Client: The site I want to bind has a lone tryptophan, set in a helix among leucines and arginines, with a phenylalanine on a nearby loop. It belongs to a bacterial DUF4442 domain-containing protein.

The target sequence is: MSTTYPAAGATLLANWERLHRLPFGKRLFSWAVGRTAPYTGTIGGLYTDVRPGYARVELRDRRRVRNHLASVHAVALVNLAEMTSGVALLTALPPGVRGIVTGLSISYTKKARGTLVCETHTESPRDVQANTVQAVDAIVRDAAGDEVARCTVQWRLSPPSSAAA

My starting design, an 83-residue minibinder, is: VTFSKAEVKETMREFARVMFQEKVAEGGDDAPALPAEGSEAYDAALARMQAKLDAFVDEYFGDDEDAEITEDQVEALEELISQ

Structure prediction before any mutation:
Amino acid sequence: MSTTYPAAGATLLANWERLHRLPFGKRLFSWAVGRTAPYTGTIGGLYTDVRPGYARVELRDRRRVRNHLASVHAVALVNLAEMTSGVALLTALPPGVRGIVTGLSISYTKKARGTLVCETHTESPRDVQANTVQAVDAIVRDAAGDEVARCTVQWRLSPPSSAAA
Amino acid sequence: VTFSKAEVKETMREFARVMFQEKVAEGGDDAPALPAEGSEAYDAALARMQAKLDAFVDEYFGDDEDAEITEDQVEALEELISQ
């Protein structure tokens, strides 16, 4: 498995700072991320806040993300959780540390309808060794504030190449 | 909430900088090298892209400099550009 981004979290943060205060800049930031991660971009998630170790993404309830029962598709919610956890983790990583997803576990607790919000908080990892694993939670809520899904994303971290030697 | 054409142009100009970074990231072994950031060649290339985006905004929203541009209109522009 490859990581979602070749660039360090510093680049993500710099681009966020460049764009987020400008008119529709958050939408352009989200498109830029979706261009570098094409599958991720297919659901049209909107990054609304990005800080070191934190990301917030909104997902509009549009036909292209719905299942046959007019709820947001379970797999779209996995995508939403993965993209949110990815930016939160990448912006928390020390320079040169890379990560790949090695597992996803999601549970669904309410039908997902309307605009959804996914949030992730994660800590900067300390003392990254070969085979270090960091579990990152992504929590999806609806407009009523109710949790509709919770995903745990397992990341395997690799130290900078010179440190690994 | 509404935006002026000048505000939309400013956002698209900053997006051009992000697009330059994305072009480098998309490049494989075959992609032409972009000029170094801060060089005159980089500045000229960025200015050309920014001028094209300015012209696109003027064409899309017309000549009315006093137009108030809504979030829905910006969303429509974003979707058009992403195609």

Consultant: The binder meets that site mainly through helices 1 and 3. We'll compare each variant with the reference, meaning the best design so far. Every structure and binding effect here comes from computation, not experiment.

Client: What do E14D and Q21E do in helix 1?

Consultant: They bring a large predicted loss. In the starting design, Glu14 forms a salt bridge with the target's Arg18 and lies against its Leu22, while Gln21 hydrogen-bonds to the target's Asn15. Aspartate has less reach, and glutamate lacks the amide's hydrogen-bond donor. Either could matter, but the variant has no reliable pose to inspect.

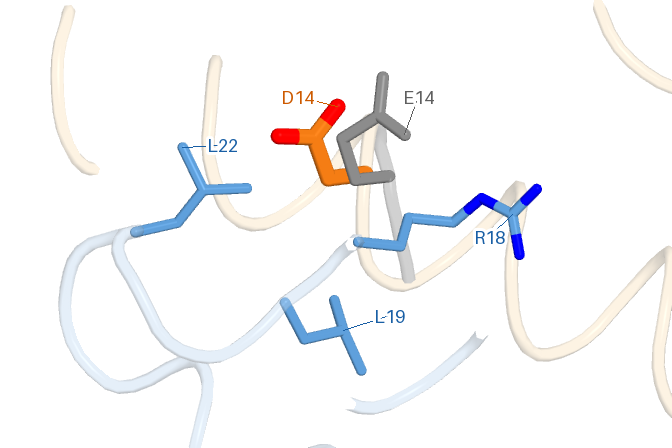
E14D laid onto the earlier pose near the target's Arg18, Leu19 and Leu22, with the old side chain gray, the new one orange and target residues blue. The close-ups each come from a single predicted structure, whose polar contacts are dashed; the description keeps to bonds found in a majority of the models.

Client: And V8P with E22A?

Consultant: That pair is predicted to be harmful. The binder's Val8 rests on the target's Phe24, and Glu22 contacts the target's Thr36 and pairs with its Arg35. Proline may disrupt helix 1, and alanine cannot make a salt bridge, though the modelled pose is too uncertain to confirm either cause.

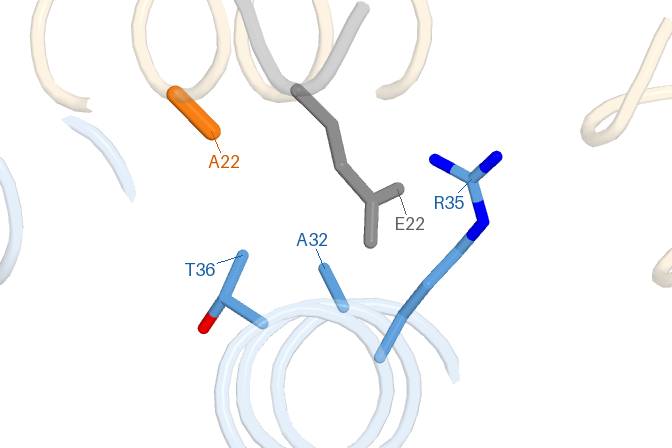
E22A beside the target's Ala32, Arg35 and Thr36.

Client: What about L77A and E79S in helix 3?

Consultant: Predicted affinity decreases. Neither original residue touches the target consistently, and no dependable pose emerges, so contacts don't explain it. Losing the leucine might weaken the binder's own packing.

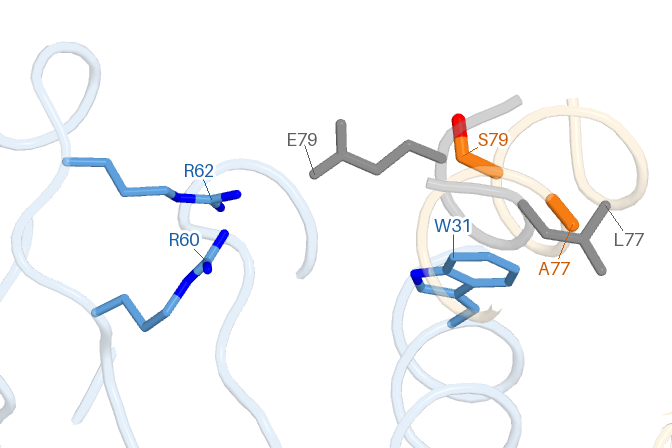
L77A and E79S laid onto the earlier pose, with the target's Trp31, Arg60 and Arg62.

Client: How does T11P fare alongside E14F?

Consultant: It comes out as a predicted loss. The binder's Thr11 sits against the target's Leu22 and Phe24 and hydrogen-bonds to the backbone of its Pro23. Proline removes that hydroxyl and can bend the helix, while phenylalanine removes the charge facing the target's Arg18. The new pose is unresolved, so both remain suspects.

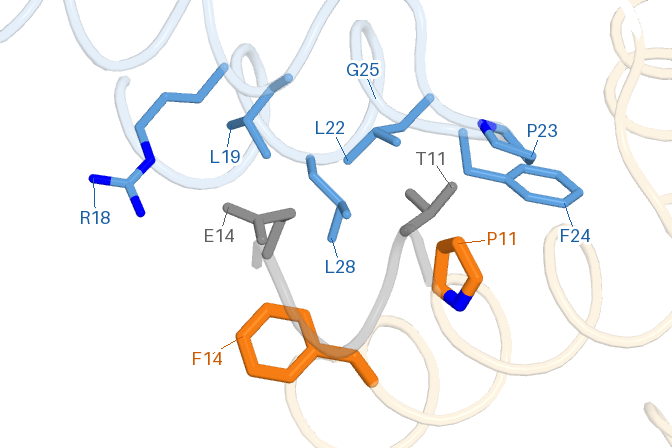
T11P and E14F near the target's Arg18, Leu22, Pro23 and Phe24.

Client: What happens with F3Y and A25R?

Consultant: Predicted affinity increases greatly, and this becomes the reference. Tyr3, in the binder's opening loop, keeps the ring contact with the target's Pro23. In helix 1, Ala25 had no lasting contact, whereas Arg25 reaches the target's Tyr5 and Pro6 and hydrogen-bonds to its Thr11. The binder's Met19 also picks up the target's Ala32, while Glu22 loses its salt bridge. Arginine's reach is a plausible contributor, but the two mutations aren't separated.

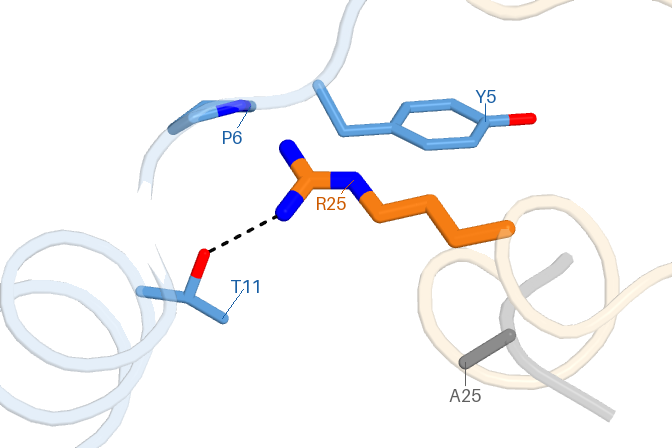
A25R with the target's Tyr5, Pro6 and Thr11.

Client: From there, what about Y3K and M12I?

Consultant: Together they are predicted to be very harmful. Lysine replaces a ring that suits the target's Pro23 with a flexible, charged chain. Isoleucine puts a branched, stiffer side chain where the binder's Met12 meets the target's Phe24. With no trustworthy pose, I can't apportion the loss.

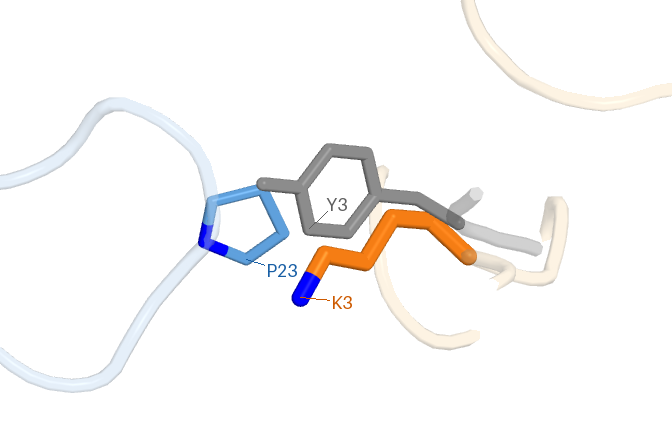
Y3K laid onto the earlier pose beside the target's Pro23.

Client: Suppose we combine E22Q, E78A and S82A.

Consultant: That gives a predicted gain, and all three enter the reference. Gln22 keeps its contact with the target's Thr36 and adds a hydrogen bond to the backbone of its Ala32, suiting an amide donor. In helix 3, Ala78 gives up a salt bridge with the target's Arg27 and settles against its Trp31. Ala82 lies against the target's Arg35, where serine only grazed Trp31.

The binder's Glu79 also meets Trp31, and the target's Phe24 trades the binder's Val8, Thr11 and Met12 for Glu71 and Glu75. Small side chains may let helix 3 approach the tryptophan, though the credit belongs to the set.

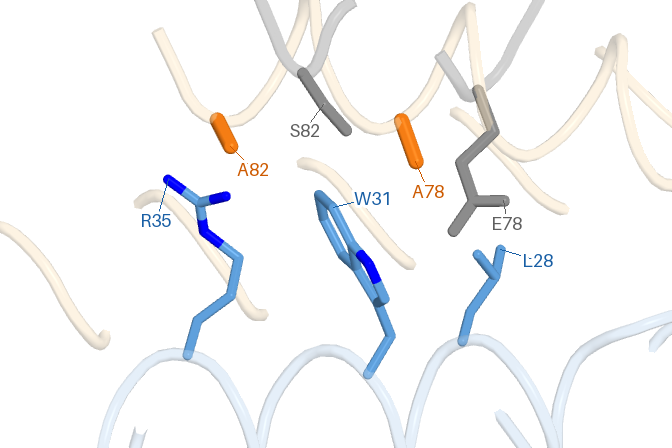
E78A and S82A with the target's Leu28, Trp31 and Arg35, the old binder laid onto the new pose.

Client: What of E7V, E26P and A82G?

Consultant: The combination is predicted to be harmful. Val7 still touches the target's Pro23, but Pro26 and Gly82 only brush its Arg35. Glu26 made little contact before, whereas Ala82 sat against that arginine. The binder's Thr11 and Gln22 lose their hydrogen bonds to the target's backbone. Proline and glycine both tend to destabilize helices, which may outweigh the new contacts from the binder's Val24.

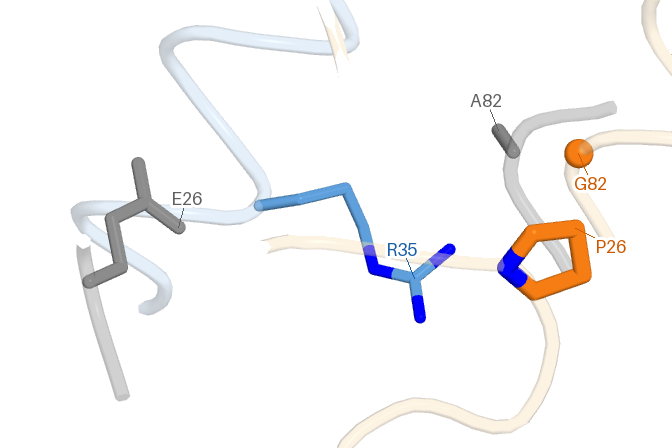
A82G and E26P near the target's Arg35, the old binder laid onto the new pose.

Client: And E7Q alone?

Consultant: It is predicted to be harmless, with no real gain, so the reference stays. Glutamine lies against the target's Pro23 as glutamate did, suggesting that this contact doesn't need a charge.

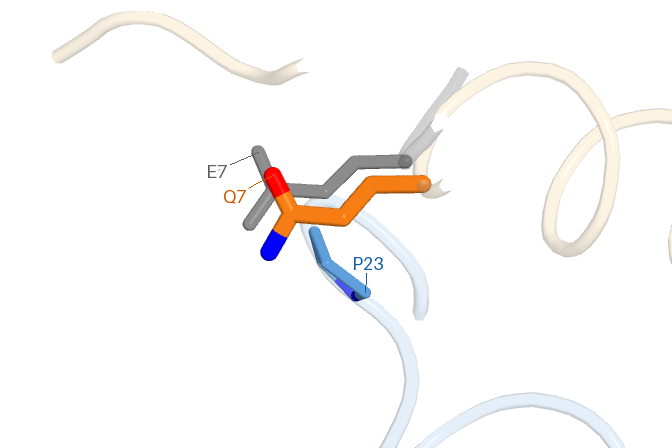
E7Q beside the target's Pro23.

Client: How about E10D, E26R and E71N?

Consultant: Predicted affinity is essentially unchanged, and they aren't carried forward. The shorter Asp10 keeps only a light touch on the target's Leu22, Arg26 loses a marginal contact with its Thr36, and Asn71 still meets its Phe24. These binder positions seem tolerant, although opposing effects could cancel.

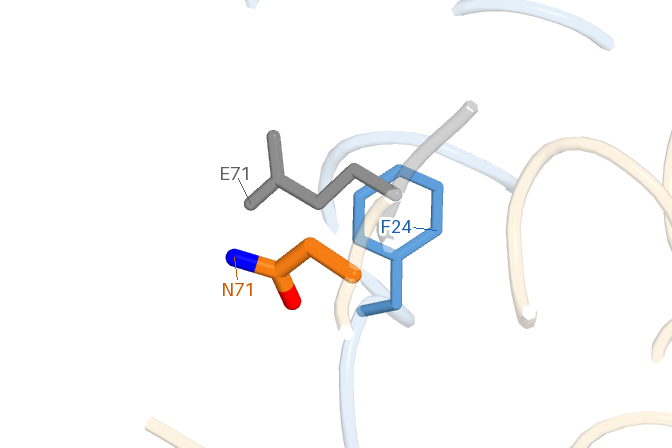
E71N beside the target's Phe24.

Client: What do E14W and V74Y do?

Consultant: Predicted affinity decreases sharply. Trp14 retains the contact with the target's Leu22 and adds its Arg18. Tyr74, in helix 3, keeps valine's contact with the target's Phe24, reaches its Pro23 and hydrogen-bonds to that proline's backbone. Meanwhile the binder's Arg17 leaves the target's Arg18, and Arg25 leaves its Pro6. The added contacts don't account for a loss; perhaps the bulky rings hinder the wider fit.

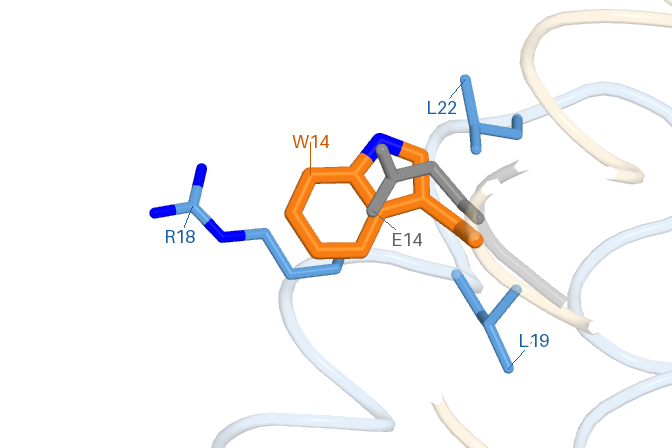
E14W with the target's Arg18, Leu19 and Leu22.

Client: What about M19I in helix 1?

Consultant: This one is predicted to be helpful and joins the reference. Methionine lay against the target's Ala32 and Arg35, which isoleucine only skims. The binder's Gln22 now hydrogen-bonds to Arg35, and Lys23 approaches it despite their like charges, while Arg25 loses the target's Pro6. The shorter side chain may leave room for its neighbors to engage the arginine.

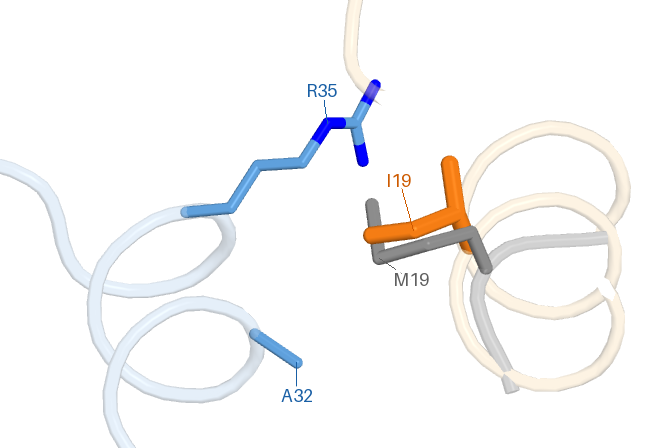
M19I beside the target's Ala32 and Arg35.

Client: And F15Q, one turn back along that helix?

Consultant: The result is a large predicted loss. The binder's Phe15 rests on the target's Leu28. Glutamine keeps that contact and even hydrogen-bonds to the leucine's backbone, but that apparently can't replace a broad nonpolar ring in this hydrophobic patch.

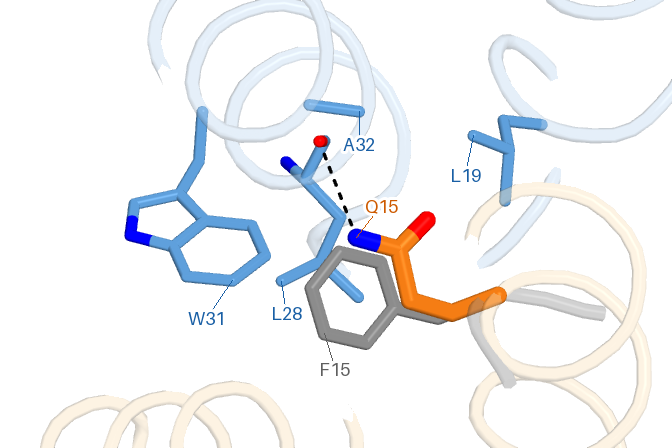
F15Q among the target's Leu19, Leu28, Trp31 and Ala32.

Client: What does E14D do by itself?

Consultant: Predicted affinity decreases. Aspartate still touches the target's Leu22 but loses the salt bridge that Glu14 makes with its Arg18 in this reference. The pose shifts, with the binder's Val8 and Thr11 gaining the target's Phe24, while Glu7 and Glu10 lose its Pro23 and Leu22. The charge is the same, so glutamate's extra reach appears to matter.

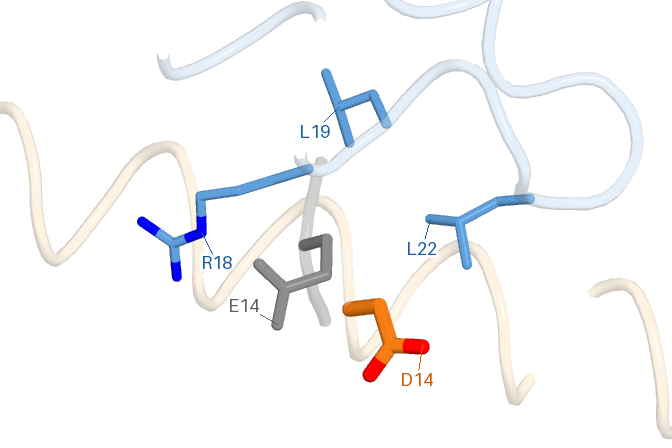
E14D near the target's Arg18, Leu19 and Leu22.

Client: How do F15V and E71S turn out?

Consultant: They are predicted to be strongly harmful. Val15 still meets the target's Leu28, and Ser71 its Phe24. However, the binder's Val18 loses the target's Leu19, and Glu26 loses a salt bridge it makes with Arg35 in the reference. Since position 71 appeared to tolerate asparagine, I suspect that valine is too small to replace the ring, but this pair doesn't isolate it.

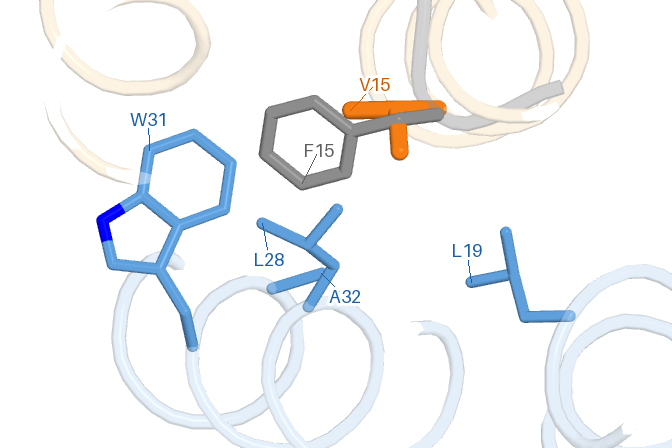
F15V among the target's Leu19, Leu28, Trp31 and Ala32.

Client: What about Q22T with A82D?

Consultant: Predicted affinity decreases steeply. The binder's Gln22 hydrogen-bonds to the target's Ala32 backbone and Arg35, whereas threonine only grazes its Asn15 and Thr36. Asp82 keeps alanine's contact with the target's Trp31 and forms a salt bridge with Arg35, but the binder's Glu26 loses its own. Threonine's short reach, a charge beside the tryptophan, or both could be responsible.

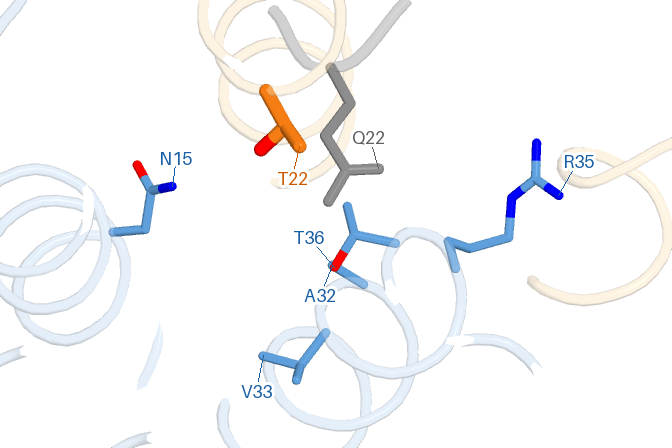
Q22T with the target's Asn15, Ala32, Arg35 and Thr36.

Client: And R17H in helix 1?

Consultant: That yields a predicted gain and becomes the reference. The binder's Arg17 placed a positive charge next to the target's Arg18. Histidine, mostly neutral, keeps the contact and probably relieves the repulsion. The binder's Phe15 gains the target's Leu19 as Val18 loses it, and Ile19 gains the target's Trp31, though Gln22 gives up its hydrogen bond to Arg35.

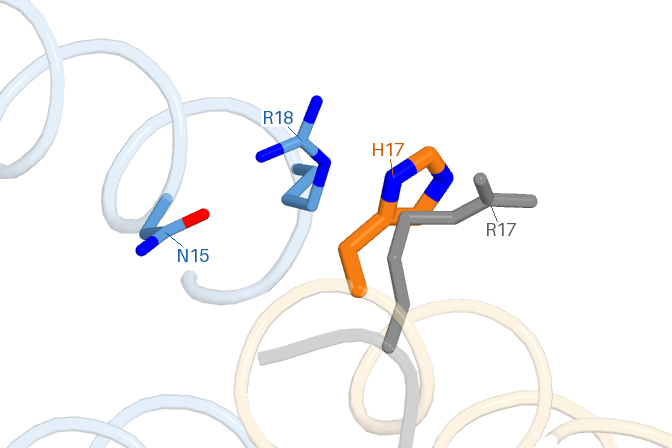
R17H beside the target's Asn15 and Arg18.

Client: What happens with Y3F and Q22D?

Consultant: They produce a large predicted loss. Phenylalanine preserves tyrosine's contacts with the target's Pro23 and Phe24. Asp22 trades glutamine's hydrogen bonds to the target's Ala32 backbone and Thr36 for a salt bridge with its Arg35. The binder's Ile19 also loses the target's Trp31, and Ala82 loses a backbone hydrogen bond to Arg35. The contacts point toward position 22, although the missing tyrosine hydroxyl may contribute.

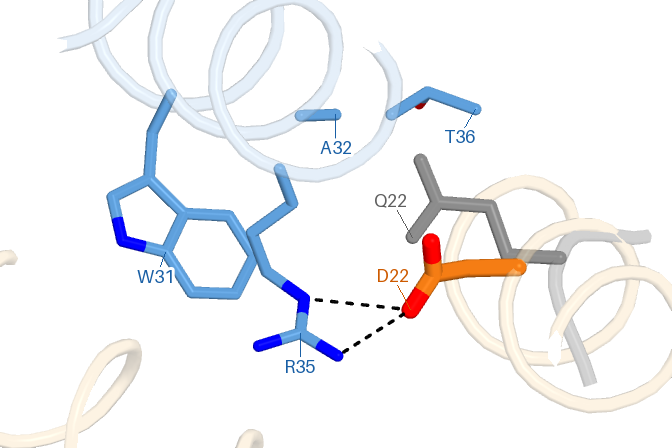
Q22D with the target's Trp31, Ala32, Arg35 and Thr36.

Client: Which design comes out best overall?

Consultant: The one carrying F3Y, R17H, M19I, E22Q, A25R, E78A and S82A. It has a confidently modelled interface and a large predicted gain over the start.

Its sequence is: VTYSKAEVKETMREFAHVIFQQKVREGGDDAPALPAEGSEAYDAALARMQAKLDAFVDEYFGDDEDAEITEDQVEALAELIAQ

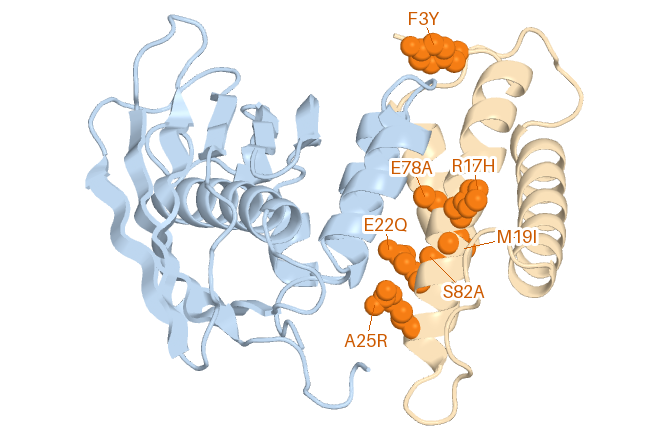
The whole final complex, with the target pale blue, the binder pale orange and side chains that differ from the start as orange spheres.

Client: So what does this target want from a binder?

Consultant: The predictions favor a large nonpolar ring at binder position 15, where phenylalanine covers the target's Leu19, Leu28 and Trp31. The binder's Ile19, Ala78 and Ala82 also fit around that tryptophan, and Glu79 hydrogen-bonds to it. At the target's Pro23 and Phe24 loop, the favored design uses an aromatic Tyr3, compact Val8 and Val74, and the hydroxyl of Thr11.

The polar contacts seem to need reach: Glu14 for the target's Arg18, Gln21 for its Asn15, and Gln22 for its Ala32 backbone and Thr36. A mostly neutral His17 suits the spot beside Arg18, and the binder's Glu71 and Glu75 pair with the target's Arg27. Arg25 arrived with a large predicted gain, but makes no steady contact in the final model. Binder positions 7, 10, 26 and 71 look more forgiving.

The predictions disfavor shrinking binder positions 14, 15 or 22, and placing a positive charge at 17. On the less direct evidence of combined mutations, they also argue against helix-breaking residues, bulky rings at 14 and 74, and trading glutamine's hydrogen bonds for a new salt bridge to the target's Arg35.